# Editing a nanobody against bacterial serine acetyltransferase

The loops of serine acetyltransferase pose a mixed chemical problem. Glycines and alanines, with little or no side chain to grip, lie among aromatic rings and charged groups. A binder has to fit this uneven surface while compensating any polar atom it takes out of water.

Target sequence: MIFLGCDIGLALPKSIFLPHPFGIVIHGNSKIGNDVVIGHQVTLGGRDLSADAPIIEDGAYLGAGAKILGGVRIGRGATVGANAVVTKDVPAGKTVVGANRLLDGKSFYALD

Starting nanobody (VHH): EVQLVESGGGLVQAGGSLRLSCVASGIEYMSPGMAWYRQPPGNERDWVATINYDKQFYADSVKGRFTVSRDNAKNTLYLQMNSLEPEDTATYYCWDQERLIWGQGTLVTVSS

Backbone model:
Amino acid sequence: MIFLGCDIGLALPKSIFLPHPFGIVIHGNSKIGNDVVIGHQVTLGGRDLSADAPIIEDGAYLGAGAKILGGVRIGRGATVGANAVVTKDVPAGKTVVGANRLLDGKSFYALD
Amino acid sequence: EVQLVESGGGLVQAGGSLRLSCVASGIEYMSPGMAWYRQPPGNERDWVATINYDKQFYADSVKGRFTVSRDNAKNTLYLQMNSLEPEDTATYYCWDQERLIWGQGTLVTVSS
């Protein structure tokens, strides 16, 4: 396995699952439990004016592309869906996802 | 189309056992992270157990009585439920943490 394109600022626990070890960024102040799944392109980052970083509890599943920012706690066995942006705590066993918005084509400027 | 179909529910006396199955179809492989949830009548869906690769995690209420496992060759997730109590009465759901899909549920009723 080639460890390429990752910026990991701490020693990971030995019992961590990296299905695709690419594009992962982990702030050195993060805390990561055992048996966490970390998808590719996950960011565990800081936020704004604080040195706080995410706390990931045992058995959490971090979907590919998730951005987990600040001193938030991701609870035991929780799920963070692919590409979710997480800035609030996720309780144990709970799931947070990012949601798409279907555009109906009525606006000439879809991003207005 | 990817589907999760639970089976094995039914009526059982307190102290009894049941084995639930969740068969995943429309995919070549079951996701590395799978979970069981349950919804007691009139209540919210609660986390029961998670299996990330070969590691299992349990809610406190079922620890020591329930065992989650899987057979990747059959795309099947299992929940062995022993020493069942009336409080275990619920519809049990399979959850795919990667694909973010639920099964249809299987009803377990534990009578005293």

All structures and binding outcomes here come from computation, with nothing tested at the bench. Residues are numbered sequentially along each chain, without an antibody numbering scheme. Each variant is built on and compared with the incumbent, the best design so far. The first incumbent is the starting nanobody, which the model cannot place reliably on the target.

## Y53->M + F57->D + Q97->F

With Y53->M + F57->D + Q97->F, predicted binding is reduced. CDR2 trades two aromatic rings for a flexible thioether and an acid, while CDR3 gains a ring. Neither design has a dependable binding mode, so contacts cannot explain the loss.

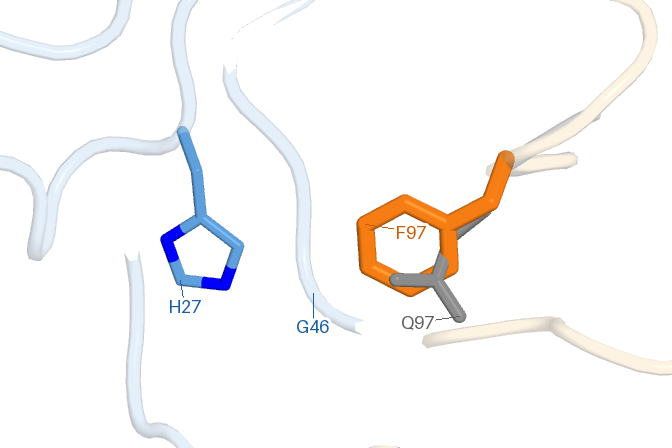
Q97->F near target H27 and G46, with the old binder laid onto the new pose; the old side chain is gray, the new one orange and target residues blue. Throughout, dashed lines are the polar contacts of just the one model drawn; the discussion ignores those that don't recur across predictions.

## Q97->R

Q97->R alone is computed to be unfavorable. Arginine gives CDR3 a positive charge and more hydrogen-bond donors, but the nanobody's placement remains uncertain and no partner for them can be identified.

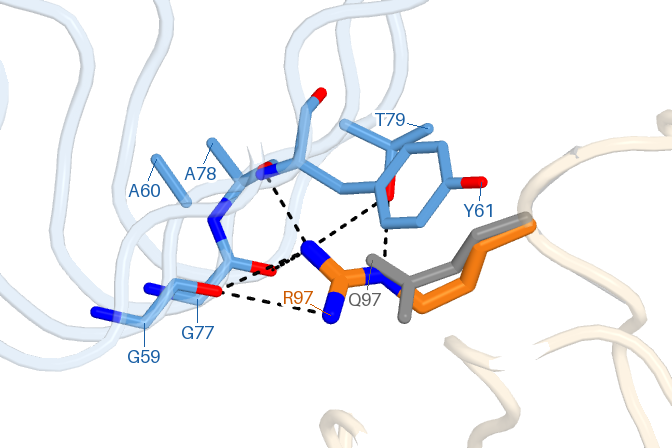
Q97->R with target G59, A60, Y61 and G77 to T79.

## T50->Y

The edit T50->Y reduces predicted binding. A large phenol replaces a small branched side chain in CDR2. The complex is poorly defined before and after, leaving the cause open.

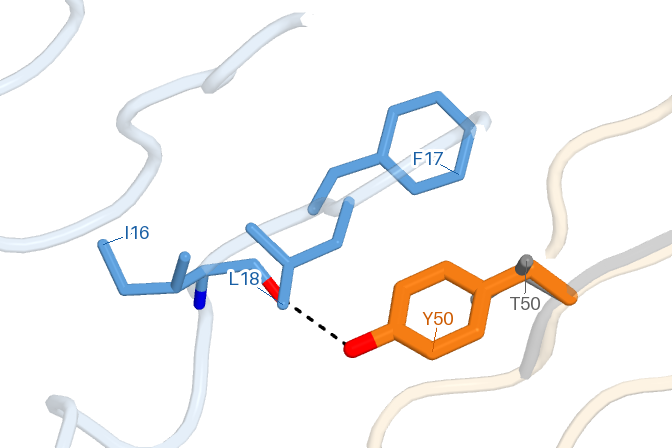
T50->Y near target I16, F17 and L18, with the old binder laid onto the new pose.

## Y58->W

After Y58->W, the modelled interface improves. The nanobody now settles into a defined position, although the new CDR2 tryptophan only grazes target R76. So little contact does not explain the gain, and the larger ring may act indirectly by supporting the loop. This variant becomes the incumbent.

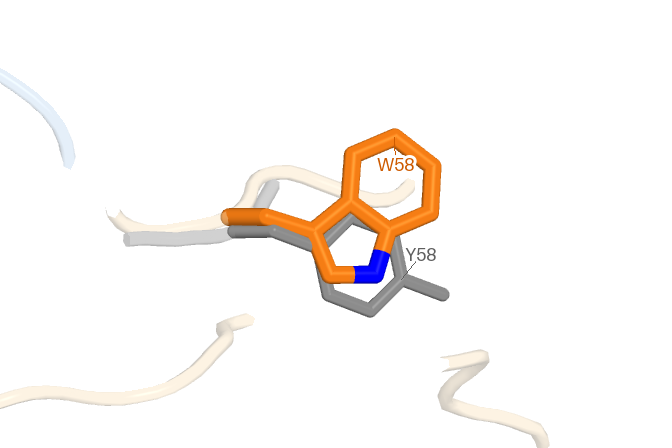
Y58->W, with no target residue close enough to be drawn.

## N52->R

N52->R makes the modelled interface deteriorate sharply. In the incumbent, this CDR2 asparagine rests against target F17 and V37 and hydrogen-bonds to the backbone of target D35 and G59. With arginine, the model can no longer place the binder reliably. A short amide fits close to a backbone, where a long, charged side chain probably lacks room.

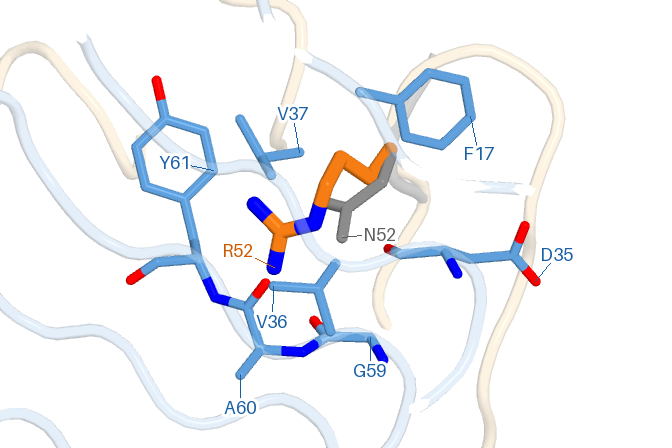
N52->R with target F17, D35, V37 and G59, the variant laid onto the earlier design's pose.

## F57->H

With F57->H, predicted binding is greatly improved. The CDR2 phenylalanine lay against target D35, D58 and G59. Histidine keeps those contacts and adds a hydrogen bond to D35, while the binder's framework W47 comes to rest on target R76. A polar ring plausibly suits this acidic patch better than a hydrocarbon one. H57 joins W58 in the incumbent.

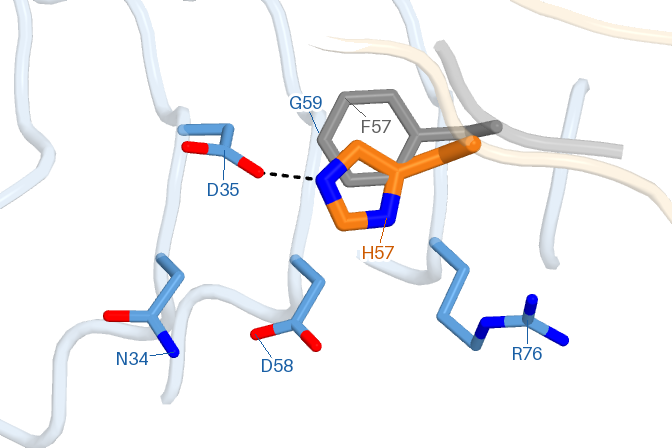
F57->H with target D35, D58, G59 and R76.

## Y53->N + H57->F + W58->Y

Together, Y53->N + H57->F + W58->Y are computed to be strongly unfavorable. These CDR2 edits undo both earlier gains and remove the ring that covered target F17 and V37. The incumbent's hydrogen bonds from H57 to target D35 and from the W58 backbone to target R76 have no dependable counterpart, since the pose becomes uncertain. The cost of Y53->N cannot be separated from the reversions.

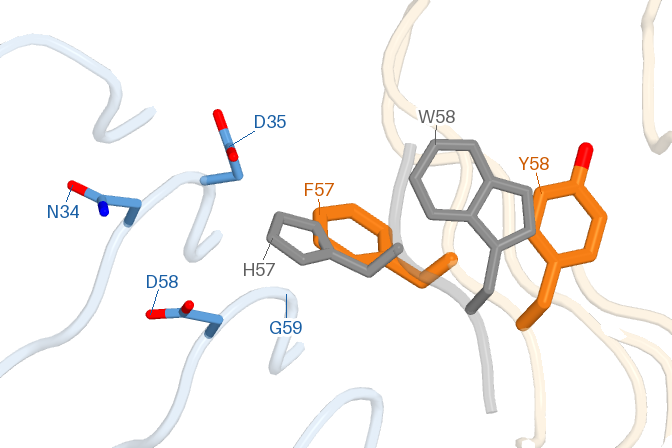
H57->F + W58->Y with target N34, D35, D58 and G59.

## N52->R + Y53->F + K55->R

Predicted binding under N52->R + Y53->F + K55->R is greatly reduced. In the incumbent, all three CDR2 residues touch target F17, with N52 and Y53 also reaching V37 and K55 reaching D35. The variant has no well-defined pose. N52->R was already damaging alone and could account for this, so little is learned about the two conservative edits.

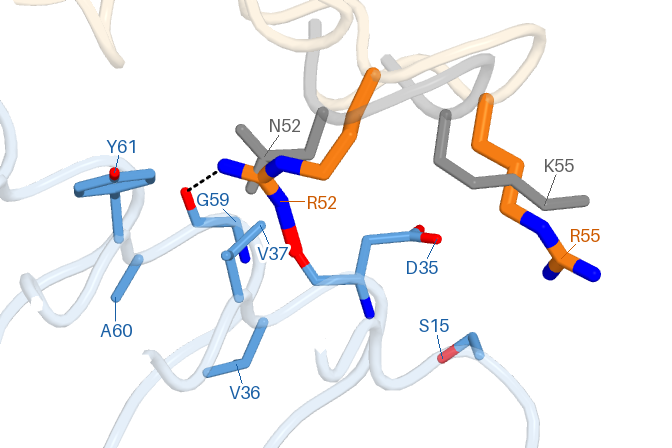
N52->R + K55->R with target S15, D35, V37 and G59.

## H57->N + W95->S + Q97->R

With H57->N + W95->S + Q97->R, the modelled interface improves. In CDR3, Q97 touched target Y61 and T79 and hydrogen-bonded to T79. R97 keeps the Y61 contact and the T79 bond, and adds hydrogen bonds to the backbone of target G59, G77 and A78. Its guanidinium group is well suited to donating to several carbonyls at once.

There are costs. Binder W95 bonded to target T79 and touched T95, whereas S95 makes no lasting contact. N57 stays against target D58 and G59 but lets go of D35. Elsewhere, binder W47 gains target A92 and T50 gains G77, while Y37 stops resting against G93.

Q97->R was unfavorable in the starting design, so its value seems to depend on context, perhaps an established pose or room left by W95. No single edit can take the credit, and all three enter the incumbent.

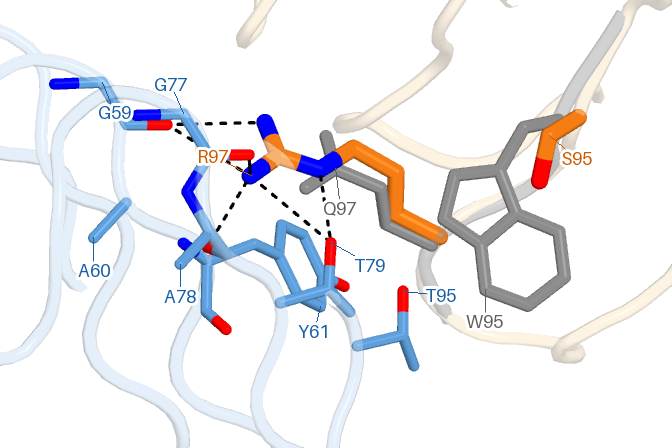
Q97->R + W95->S with target G59, Y61, G77, A78, T79 and T95.

## G33->I

G33->I is computed to be highly unfavorable. This CDR1 glycine only brushes target Y61, and with isoleucine the binding mode becomes unreliable. A branched side chain may crowd the interface or disturb a backbone shape that glycine permits.

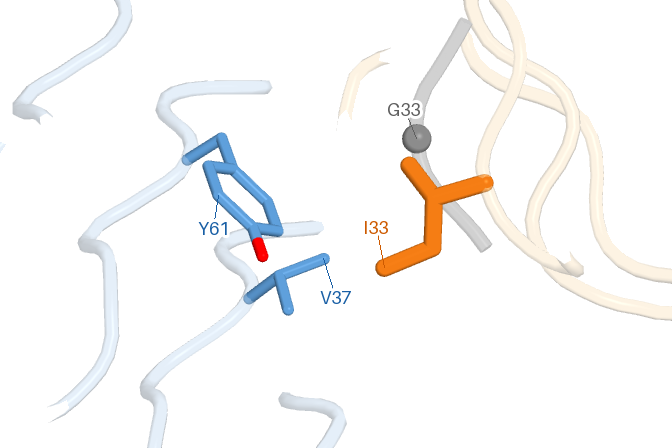
G33->I with target V37 and Y61.

## N52->S

The edit N52->S greatly reduces predicted binding. The incumbent's asparagine hydrogen-bonds to the backbone of target D35, G59 and A60 and touches F17 and V37. Serine retains only the D35 bond and the F17 contact. Binder Y53 also loses target V37, and framework Y37 loses its bond to the target G93 backbone. A new bond from binder N57 to target D35 does not compensate. With serine apparently too short and arginine too long, position 52 seems to need the amide's particular reach.

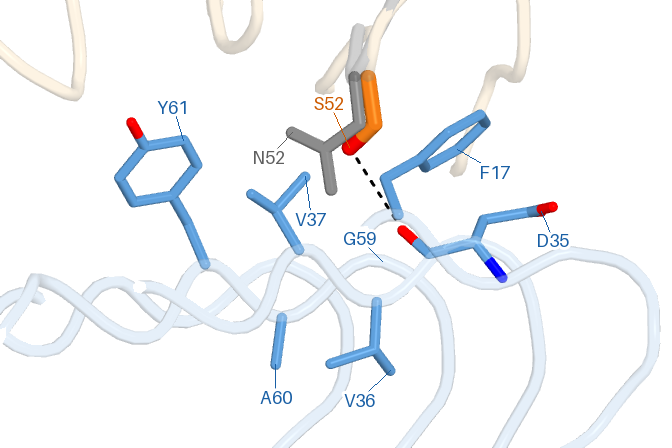
N52->S with target F17, D35, V37, G59 and A60.

## Y53->F + N57->F + W58->Y

Under Y53->F + N57->F + W58->Y, the modelled interface deteriorates markedly. Binder F53 keeps target F17 but loses V37, F57 touches D35 instead of D58 and G59, and Y58 merely skims R76 without the backbone hydrogen bond. Binder Y37, W47 and T50 lose their contacts with target G93, A92 and G77, respectively. A salt bridge appears between binder E44 and target K94, but apparently cannot offset such widespread loosening.

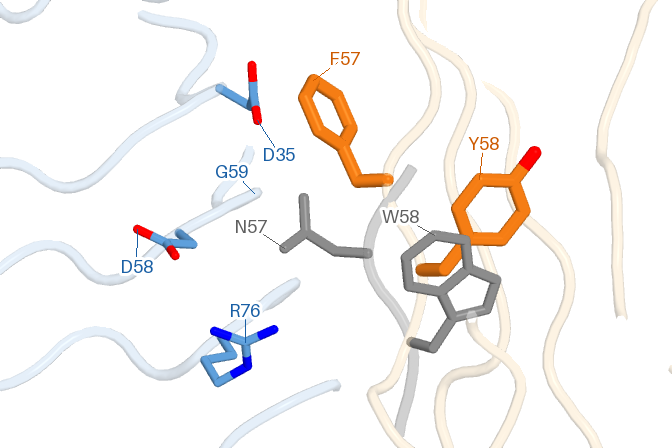
N57->F + W58->Y with target D35, D58, G59 and R76.

## D54->P

After D54->P, predicted binding is much reduced. The CDR2 aspartate makes only glancing contact with target F17, yet with proline the whole pose becomes uncertain. Proline restricts the backbone and removes its NH, which may distort the turn carrying binder N52, Y53 and K55.

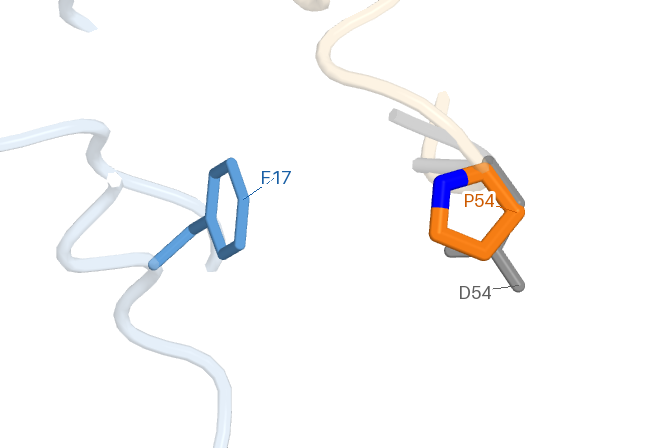
D54->P with target F17.

## G33->L + N52->G + K55->D

The combination G33->L + N52->G + K55->D is computed to be very unfavorable, and no reliable complex remains. It adds bulk near target Y61, deletes the amide that bonds to the target backbone, and puts an acid where lysine lay against target F17 and the acidic D35. Crowding, lost bonds and charge repulsion could each contribute.

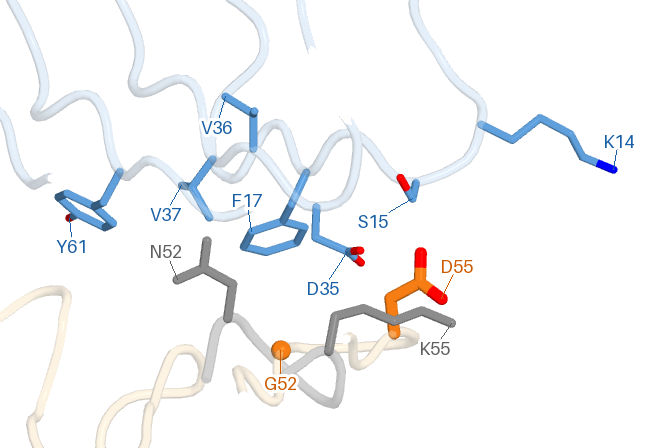
N52->G + K55->D with target F17, D35, V37 and Y61.

## G33->L

On its own, G33->L makes the modelled interface deteriorate severely. Glycine's light touch on target Y61 gives way to an undefined pose, as it did with isoleucine. Leucine branches farther from the backbone, so the common problem is probably bulk or the loss of glycine's flexibility. This edit alone could explain the previous variant's result.

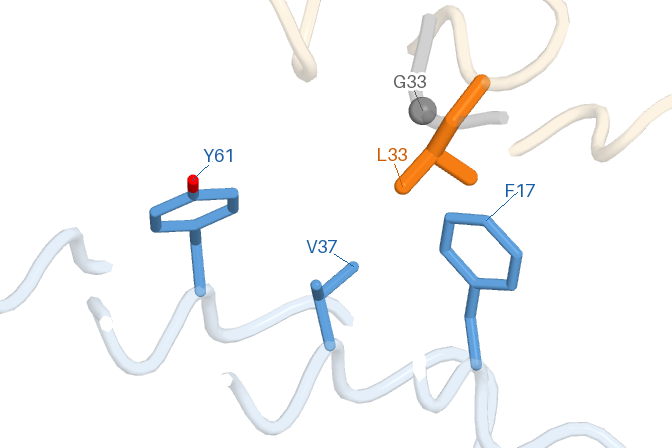
G33->L with target F17, V37 and Y61.

## D54->H

With D54->H, predicted binding is essentially unchanged. Histidine lies more fully against target F17 than aspartate did, but the added contact brings no clear benefit, and the incumbent keeps D54. Taken with the proline result, this suggests that backbone shape matters more here than charge.

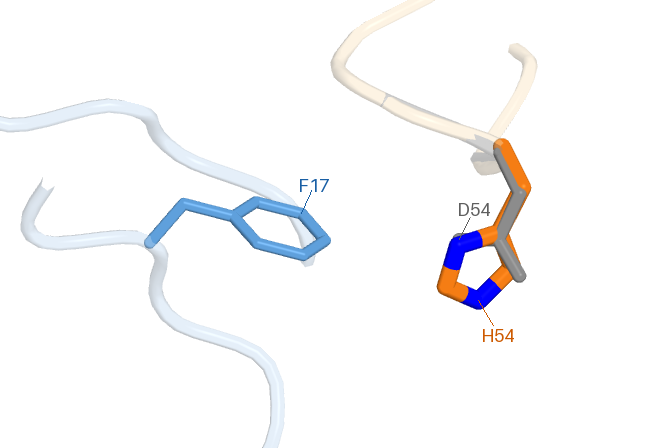
D54->H with target F17.

## Y53->N + N57->F + R97->K

Y53->N + N57->F + R97->K greatly reduces predicted binding. Binder K97 touches target Y61 and T79, but of arginine's hydrogen bonds it keeps only the one to the G77 backbone. Lysine preserves the charge without the broad array of donors. N53 loses target V37, and binder Y37, W47 and T50 lose contacts with target G93, R76 and G77, respectively. F57 adds contact with target D35 and binder P32 with F17, but neither rescues the variant. The blame cannot be assigned to one edit.

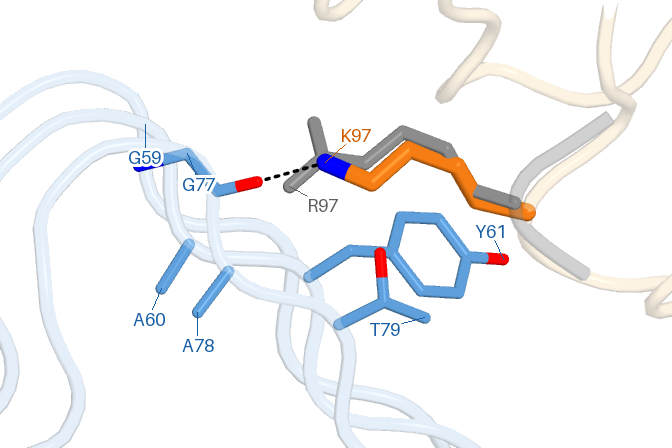
R97->K with target G59, A60, Y61 and G77 to T79.

## N57->Q + R97->L + L100->I

With N57->Q + R97->L + L100->I, the modelled interface deteriorates greatly and the pose is no longer dependable. The edits lengthen the amide beside target D58 and G59 and reshape the CDR3 side chain that touched target G81. R97->L is the likeliest cause, because a leucine side chain cannot hydrogen-bond, though this variant does not isolate it.

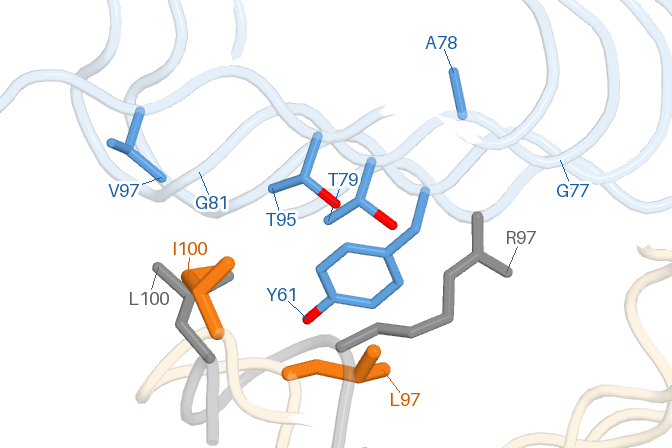
R97->L + L100->I with target Y61, G77, A78, T79 and G81.

## R97->G

R97->G is computed to be strongly unfavorable. It removes the side chain that lay against target Y61 and bonded to G59, G77, A78 and T79, and the model loses confidence in the complex. As a single edit, it supports R97 as an anchor of this interface, although glycine may also loosen CDR3.

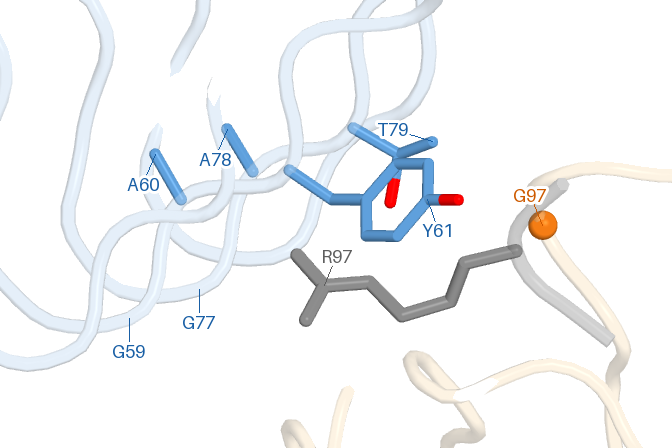
R97->G with target G59, Y61 and G77 to T79, the variant laid onto the earlier design's pose.

## The resulting design and what the target wants

The best design carries F57->N + Y58->W + W95->S + Q97->R. Its predicted binding is greatly improved over the start, and its interface is modelled with confidence.

Final nanobody: EVQLVESGGGLVQAGGSLRLSCVASGIEYMSPGMAWYRQPPGNERDWVATINYDKQNWADSVKGRFTVSRDNAKNTLYLQMNSLEPEDTATYYCSDRERLIWGQGTLVTVSS

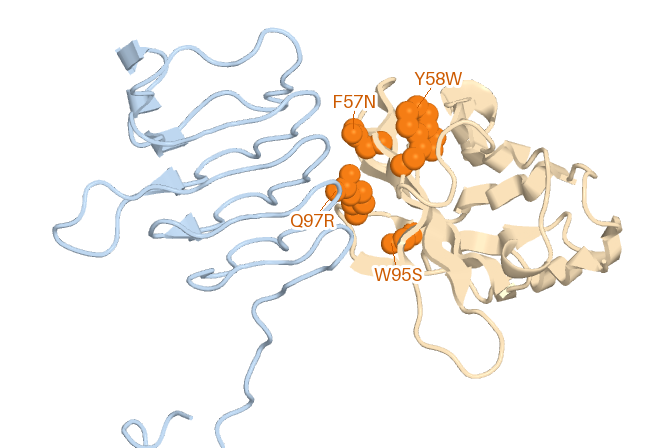
The whole final complex, with the target pale blue, the binder pale orange and side chains that differ from the start as orange spheres.

The predictions favor side chains that hydrogen-bond to the target's exposed loop backbone. Binder N52 offers a compact amide to target D35, G59 and A60, while R97 spreads its donors across G59, G77, A78 and T79 and lies against Y61. Arginine earns that place only in context, here alongside S95, N57 and W58.

Around these anchors, the model favors a polar histidine or asparagine at binder position 57, beside the target's acids, and tryptophan at 58. Binder Y53 covers target F17 and V37, and K55 lies against F17 and D35, though neither was edited alone. The binder's T50 meets target G77, and E98 and L100 meet Y61 and G81. The framework also takes part: W47 rests on target R76, G77, A92 and G93, Y37 bonds to the G93 backbone, and D60 forms a salt bridge with R76.

On the binder, the predictions argue against bulk at 33, proline at 54, a return to phenylalanine at 57, and replacing N52 or R97. Extra contacts at the margins are expected to be worth little if the bonds to the target backbone are lost.